A patch of protein surface that mixes aromatic and aliphatic side chains with glutamines, lysines and exposed backbone poses a double problem: a binder must cover the greasy parts while leaving the polar groups with partners or access to water. Here the patch belonged to the ribonuclease P protein component of Bacillus thuringiensis subsp. konkukian, and the binder was a nanobody. Nothing was measured; all structures and effects on binding were computed.

Target sequence: MKKKHRIKKNDEFQTVFQKGKSNANRQFVVYQLDKEEQPNFRIGLSVSKKIGNAVVRNRIKRMIRQSITELKDEIDSGKDFVIIARKPCAEMTYEELKKSLIHVFKRSGMKRIKSSVRK

Starting nanobody, numbered sequentially rather than by an antibody scheme: EVQLVESGGGLVQPGRSLTLSCAASGFTSSIVEMTWYRQAPGKQRELVAFIVVYYEYYADSVKGRFTISRDNAKNSIYLQMNSLRPEDTALYYCAAQLPGSRRSDEDSLYWGQGTQVTVSS

Modelled complex:
């Protein structure tokens, strides 16, 4: 996931929590905030120490970032997202995690995400 | 429908501690997050703390003194308030956020009745 798609400042991360819309499934909570003049979407990740050790947390972060990279052309620009991993993420494969992430993004209104599976 | 009941308020001296509780009932499985707000007389309601999954947020005025926690089995959140100051005097509200709503859209939240905290010498 390229740097242009990462939320850089802690205050920007917190603003998404304070003013954004939330949606959830069993594995994720996703906040989104409209940033109309922003040319790219941006992502912040929250993976708590309570989910697992550093190896587990880094694996979850890598799987989320890879999923976003594969979906980048289907995610609406002009938005900031904060993705909060829930405990079930610790036991998921990449494919299960990507499918769950697609599901929660669709619930968040990402209508251009058409399939979790390649045609 | 979601119902929220706050408790634990009271009159305390500066420097002392209180623990507030907020218990949720009804359709609690739809709650995305729960939040503590407060409102002092003649002031606007302000965000104090919220918890989402394991992520905790605190307003700058309470950071380091207040701790939010959640007990999912009891559908409750708590606010541990340490080192209380007269400026913390307010009616403390619990609010619940449902999917698709914004915290900043207060009309879309479910609200408790509030519990009074008074800090005076």

In the starting model, the binder's CDR2 supplied the nonpolar contacts, covering target Phe13, Phe17, Val29, Tyr31, Ile51 and Ile84. Glu33 in CDR1 hydrogen-bonded to target Tyr31, while CDR3 bonded to the target backbone at Phe17, Lys19 and Ser22. Each step mutated the best binder so far, the incumbent, and was compared with it.

Step 1 changed Glu56 to Ile in CDR2, with Pro99 to Ala and Ser104 to Gly in CDR3, and was predicted to be severely damaging. Glu56 had made no lasting contact, Pro99 had grazed target Ser22 and Asn23, and Ser104 had grazed Gln18 and Lys19. The variant could not be placed reliably, a loss these light contacts did not explain.

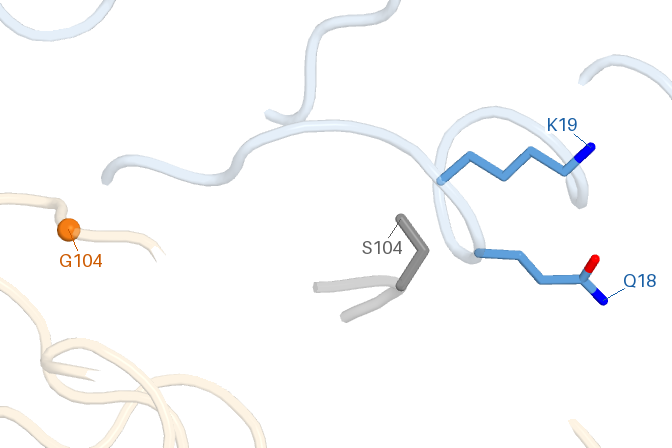
Ser104 to Gly, overlaid on the earlier pose near target Gln18 and Lys19, with the old side chain gray, the new one orange and target residues blue. In every panel, a dashed line is a polar contact in that particular model; the description keeps to bonds found in a majority of the models.

Step 2 combined Val52 to Trp, Tyr57 to Thr and Arg103 to Gln, and predicted affinity decreased sharply. In CDR2, Val52 had nestled against target Val29, Tyr31 and Ile84, and Tyr57 had engaged Gln14 and Gln18. Arg103 in CDR3 had bonded to the backbone of target Phe17. No dependable pose emerged. Tryptophan may have been too bulky for the valine's place, though any of the mutations could have contributed.

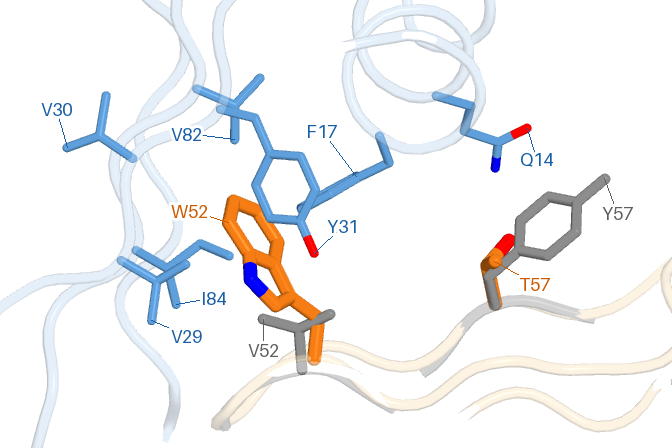
Val52 to Trp and Tyr57 to Thr, overlaid on the earlier pose near target Gln14, Phe17, Val29, Tyr31 and Ile84.

Step 3, Val53 to Asp with Arg102 to Gln and Arg103 to Leu, was predicted to be very damaging. Val53 had rested on target Ile84 and Arg86, and both arginines had bonded to target backbone. The binding mode became uncertain, perhaps because a charge was placed beside a hydrophobic residue while CDR3 lost hydrogen-bond donors.

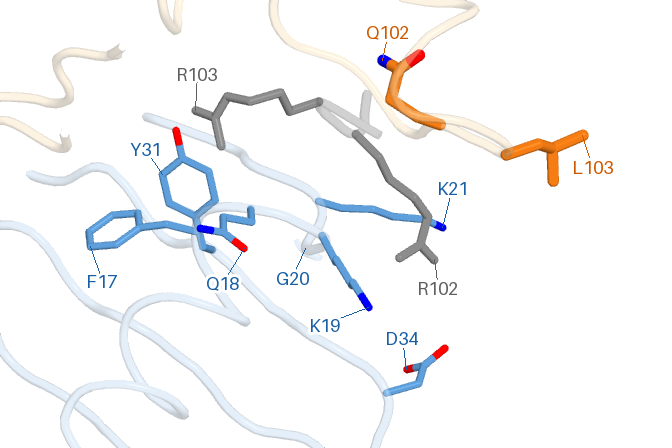
Arg102 to Gln and Arg103 to Leu, overlaid on the earlier pose beside target Phe17 through Lys21.

Step 4 changed Ser101 to Thr, Ser108 to Ala and Leu109 to Ala, all in CDR3, and predicted affinity increased. Ser101 had paired backbone to backbone with target Ser22, whereas threonine only brushed Gly20 through Ser22. Positions 108 and 109 had no lasting contact before or after. Binder Arg103 gained a bond to the backbone of target Gln18, but Tyr57, Gln97 and Arg102 each lost a contact, so the gain had no obvious source. This variant became the incumbent.

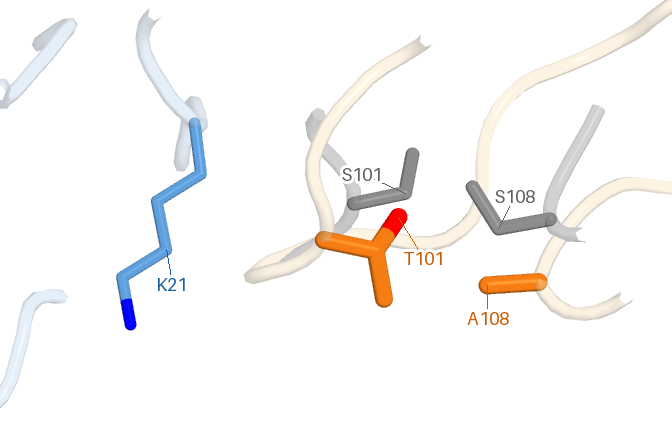
Ser101 to Thr and Ser108 to Ala, with target Lys21.

Step 5 altered CDR2 with Val52 to Tyr, Val53 to Ile and Tyr57 to His, bringing a large decrease in predicted affinity. The valines had covered the area around target Val29 and Ile84, and Tyr57 had leaned on Gln18. As in step 2, an aromatic ring at 52 accompanied an unreliable pose, which suggested crowding, but Tyr57 had also been replaced both times.

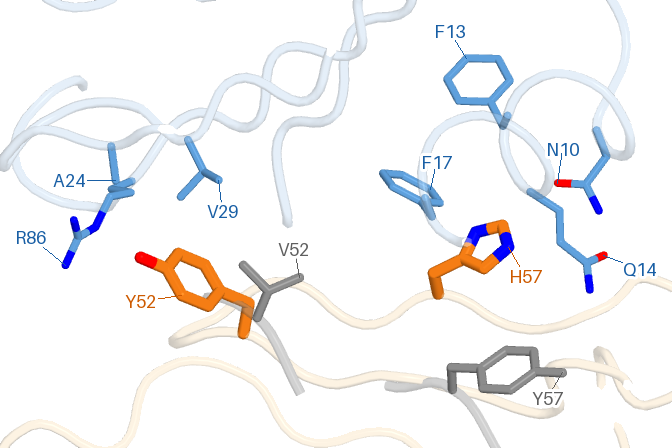
Val52 to Tyr and Tyr57 to His, with target Phe13, Gln14, Phe17, Val29 and Arg86.

Step 6 introduced Val53 to Pro, Tyr54 to Ala and Pro99 to Val, and was predicted to be highly damaging. Tyr54 had lain against target Ser48, Lys50 and Ile51, a surface alanine could hardly span. Proline might also have distorted CDR2 where Val53 had met target Val29, Ile84 and Arg86. Without a trustworthy pose, both ideas remained conjecture.

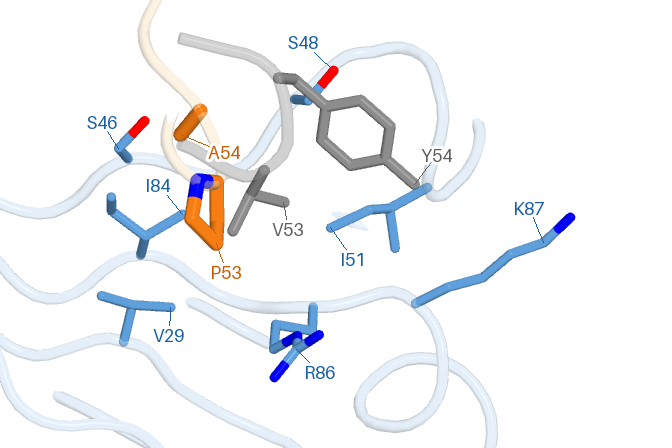
Tyr54 to Ala and Val53 to Pro, overlaid on the earlier pose near target Val29, Ser48, Ile51, Ile84 and Arg86.

With Tyr55 to Trp, Pro99 to Leu and Gly100 to Ser in step 7, predicted affinity decreased steeply. Tyr55 had touched target Phe17, and Gly100 had paired with the backbone of target Ser22. The variant found no convincing placement. Glycine permits backbone angles that other residues resist, so replacing it may have upset that pairing, although the mutation was not tested alone.

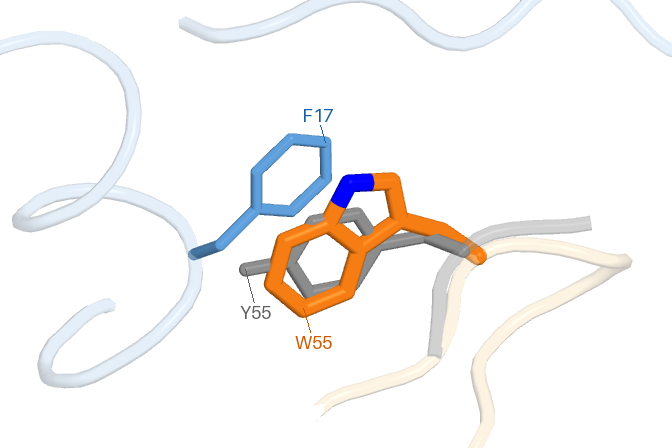
Tyr55 to Trp, overlaid on the earlier pose beside target Phe17.

Step 8 made Glu33 to Met, Ser104 to Gly and Ala109 to Gly, which were predicted to be tolerated, with no net gain. Methionine traded the hydrogen bond to target Tyr31 for packing against both Phe17 and Tyr31, and neither glycine engaged the target. Binder Thr101 gained a backbone bond to target Ser22, while Arg103 lost its bond to Phe17. Such exchanges may have cancelled out, and the incumbent stayed.

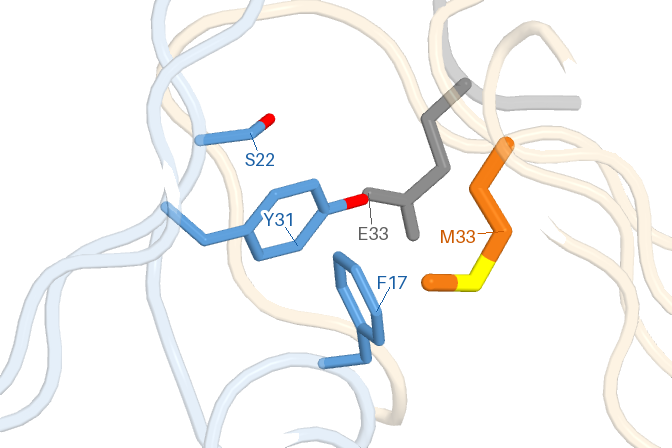
Glu33 to Met, with target Phe17, Ser22 and Tyr31.

Step 9 joined Glu33 to Met with Pro99 to Ala and Arg103 to Ala, and was predicted to be advantageous. Met33 again lay against target Phe17 and Tyr31, whose rings suit a flexible, sulfur-containing side chain. Ala99 skimmed target Ser22 and Ala24, and Ala103 rested on Gln18 in place of arginine's backbone bonds. Binder Val52 also reached target Phe17, and Tyr55 bonded to Asn10. Better nonpolar coverage was a plausible cause, but no single mutation could take the credit. All three were carried forward.

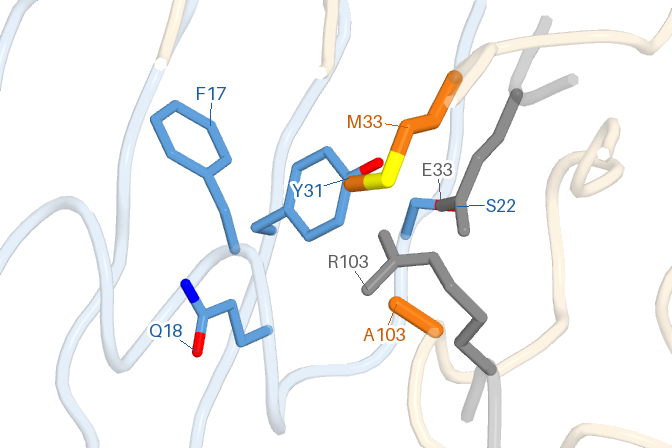
Arg103 to Ala and Glu33 to Met, with target Phe17, Gln18, Ser22 and Tyr31.

Step 10, Glu106 to Tyr, left predicted affinity essentially unchanged. Neither side chain at this CDR3 position held any contact with the target, so the ring presumably had nothing to cover. It was not kept.

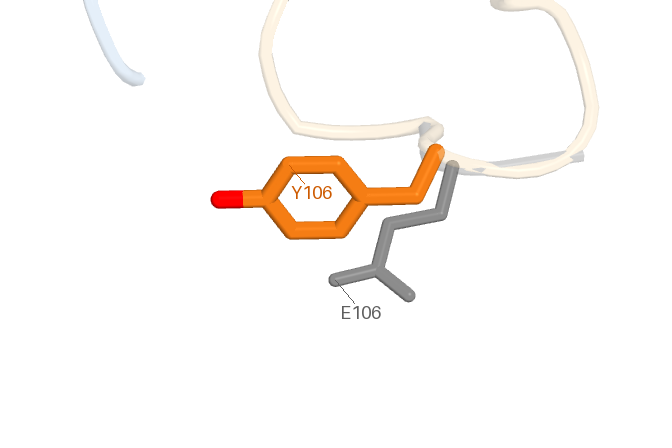
Glu106 to Tyr, with no target residue near enough to be drawn.

Step 11 changed Phe50 to Tyr, Tyr57 to His and Arg102 to Met, and predicted affinity decreased. Position 50 still touched target Phe17 and Gln18, and His57 added a hydrogen bond to Gln14. Met102 stayed against target Lys21 but lost arginine's contact with Gly20 and its bond to the Lys19 backbone. That seemed the likeliest cost, since a methionine side chain has no donor to offer a carbonyl.

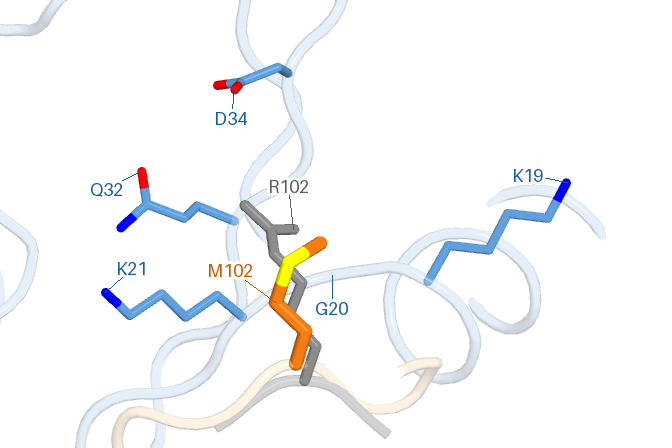
Arg102 to Met, with target Lys19, Gly20, Lys21, Gln32 and Asp34.

Step 12 tested Tyr55 to Trp alone, and it was predicted to be advantageous. Tyrosine had bonded to target Asn10 and touched Phe17. Tryptophan gave up that bond and spread across Phe13, Gln14 and Phe17 on the target helix, where broader coverage apparently mattered more. The same mutation had been part of step 7, a reminder that companions or background can hide a useful change. Trp55 entered the incumbent.

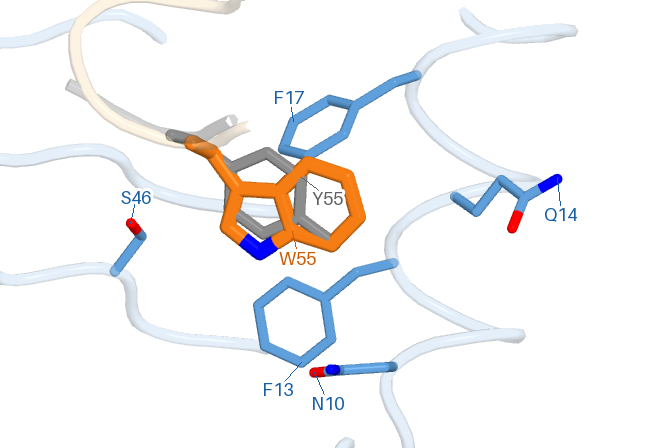
Tyr55 to Trp, with target Asn10, Phe13, Gln14, Phe17 and Ser46.

Step 13 brought Met33 to Gln, Phe50 to Met and Val53 to Thr, and predicted affinity decreased greatly. Gln33 replaced packing with hydrogen bonds to target Tyr31 and the Phe17 backbone. Met50 lost touch with target Phe17, Thr53 with Val29, and Arg102 with the Lys19 backbone. The new polar bonds seemed a poor exchange for a hydrophobic core.

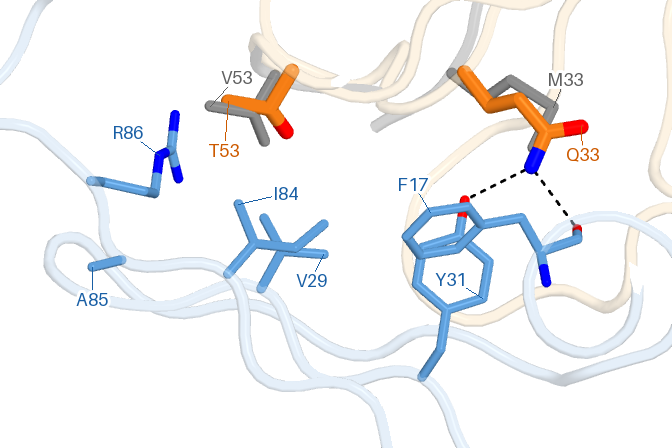
Val53 to Thr and Met33 to Gln, with target Phe17, Val29, Tyr31 and Ile84.

Step 14, Trp55 to Tyr with Thr101 to Ser and Ala103 to Arg, was predicted to be damaging. Tyr55 recovered the bond to target Asn10 but left Gln14, Ser101 lacked the backbone pairing with Ser22 that threonine made in the incumbent, and Arg103 found no stable partner. Binder Arg102 also let go of target Lys19 and Lys21, suggesting that CDR3 as a whole had loosened.

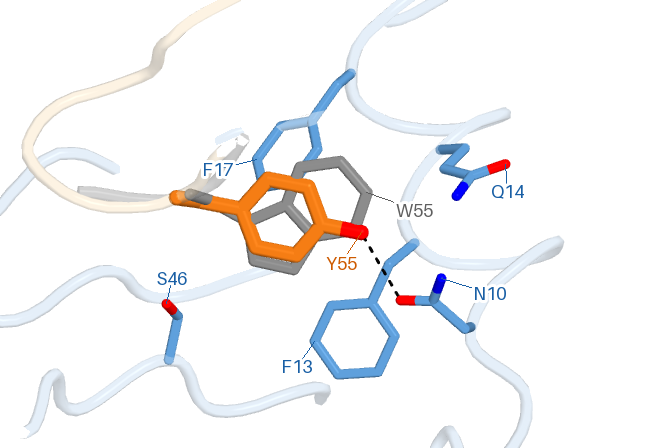
Trp55 to Tyr, with target Asn10, Phe13, Gln14, Phe17 and Ser46.

Step 15 changed only Ser104 to Phe, and predicted affinity decreased sharply. The ring pressed on target Gln18, which serine had merely grazed. Binder Ala103 gained a backbone bond to target Gly20, while Arg102 came off Lys21. Added bulk may have shifted the loop, though the contacts did not account for so large a loss.

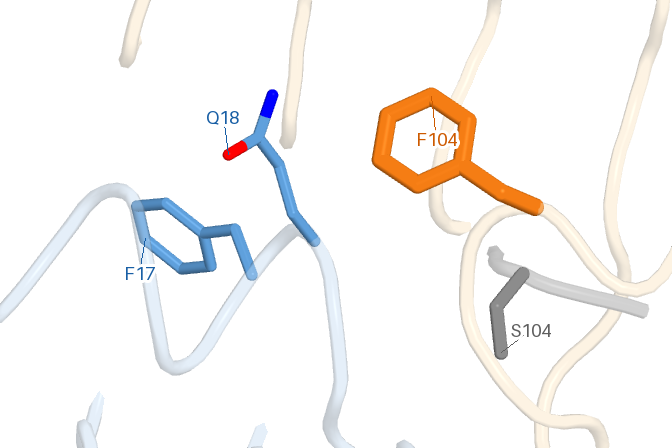
Ser104 to Phe, with target Phe17 and Gln18.

In step 16, Met33 to Lys, Trp55 to Tyr and Thr101 to Ser were together predicted to be damaging. Lys33 bonded to the backbone of target Phe17 but no longer covered Phe17 or Tyr31, and Tyr55 did not reach Phe13. Ser101 kept the pairing with target Ser22, while Arg102 lost its bond to Lys19. Less packing and a charge beside aromatic surface may both have contributed.

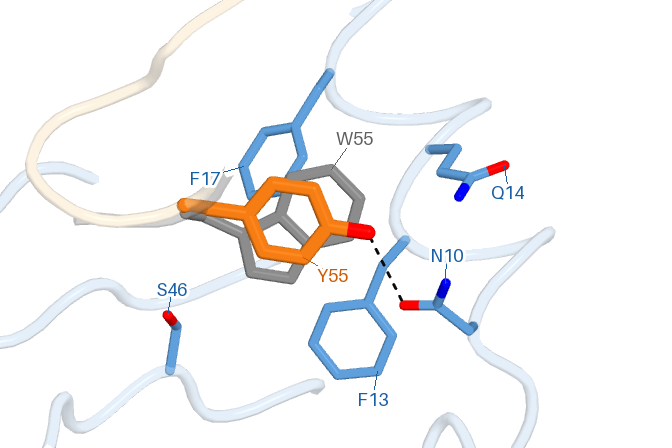
Trp55 to Tyr beside target Asn10, Phe13, Gln14, Phe17 and Ser46.

Predicted affinity decreased with Ala103 to Val in step 17. Both residues rested on target Gln18, so the contacts offered no explanation. A branched side chain may have suited the loop's backbone less well.

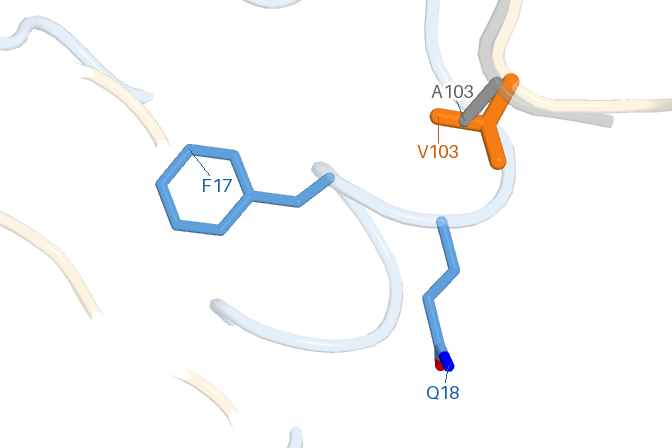
Ala103 to Val, with target Phe17 and Gln18.

Step 18 changed Val32 to Ala in CDR1 and was predicted to be damaging. Valine had sat against target Val29, whereas alanine only brushed Ser22 and Tyr31, probably leaving nonpolar surface uncovered. The bond from binder Arg102 to target Lys19 disappeared too.

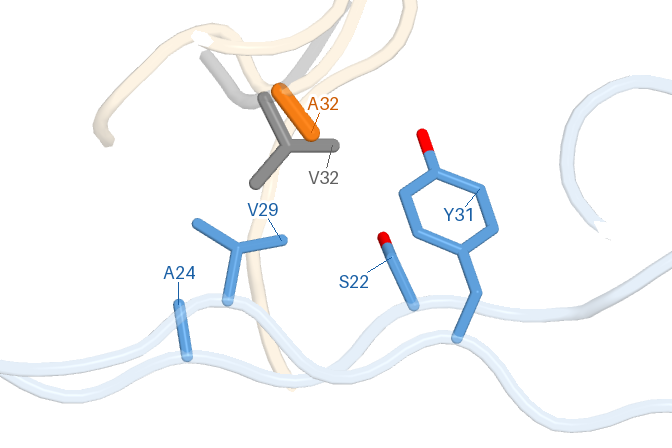
Val32 to Ala, with target Ser22, Ala24, Val29 and Tyr31.

Step 19 combined Trp55 to Thr, Leu98 to Gln and Arg102 to Tyr, and was predicted to be severely damaging. Thr55 bonded to target Ser46 but abandoned the helix, Gln98 grazed Ser22 as leucine had, and Tyr102 touched Lys21 without bonding to Lys19. Binder Met33 also left target Tyr31. New contacts from Tyr54, Tyr57 and Ala103 apparently could not compensate.

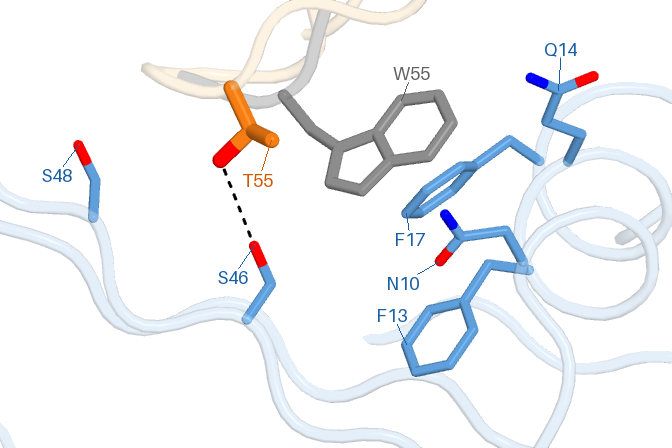
Trp55 to Thr, with target Asn10, Phe13, Gln14, Phe17, Ser46 and Ser48.

The best design overall was the incumbent from step 12, carrying Glu33 to Met, Tyr55 to Trp, Pro99 to Ala, Ser101 to Thr, Arg103 to Ala, Ser108 to Ala and Leu109 to Ala. Its interface was modelled with confidence, and its predicted affinity was far above that of the start.

Final nanobody: EVQLVESGGGLVQPGRSLTLSCAASGFTSSIVMMTWYRQAPGKQRELVAFIVVYWEYYADSVKGRFTISRDNAKNSIYLQMNSLRPEDTALYYCAAQLAGTRASDEDAAYWGQGTQVTVSS

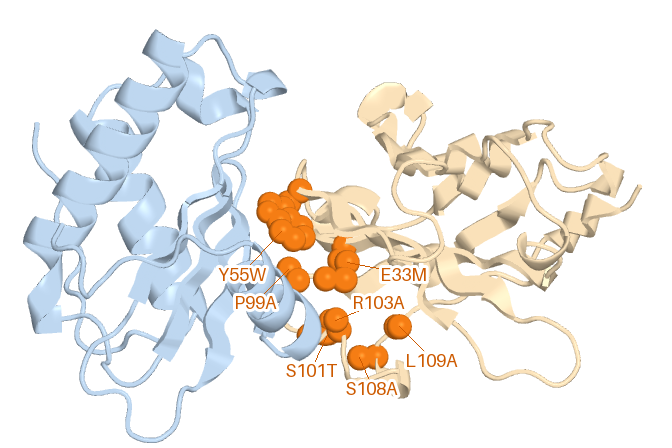
The whole final complex, with the target pale blue, the binder pale orange and side chains that differ from the start as orange spheres.

The predictions favored a binder that laid nonpolar side chains over target Phe13, Phe17, Val29, Tyr31 and Ile84. Single mutations supported a broad aromatic ring at binder position 55 and valine over alanine at 32. Combined mutations pointed less directly to methionine at 33, phenylalanine at 50, compact valines at 52 and 53, and tyrosines at 54 and 57 flanking that core. Along target Lys19 through Ser22, the favored CDR3 bonded to backbone, using the main chain of Gly100 and Thr101 and an arginine at 102, with small residues at 103 and 104 beside target Gln18. The predictions argued against enlarging those small residues and, more tentatively, against large rings at 52, replacing Gly100, or trading hydrophobic coverage for extra hydrogen bonds.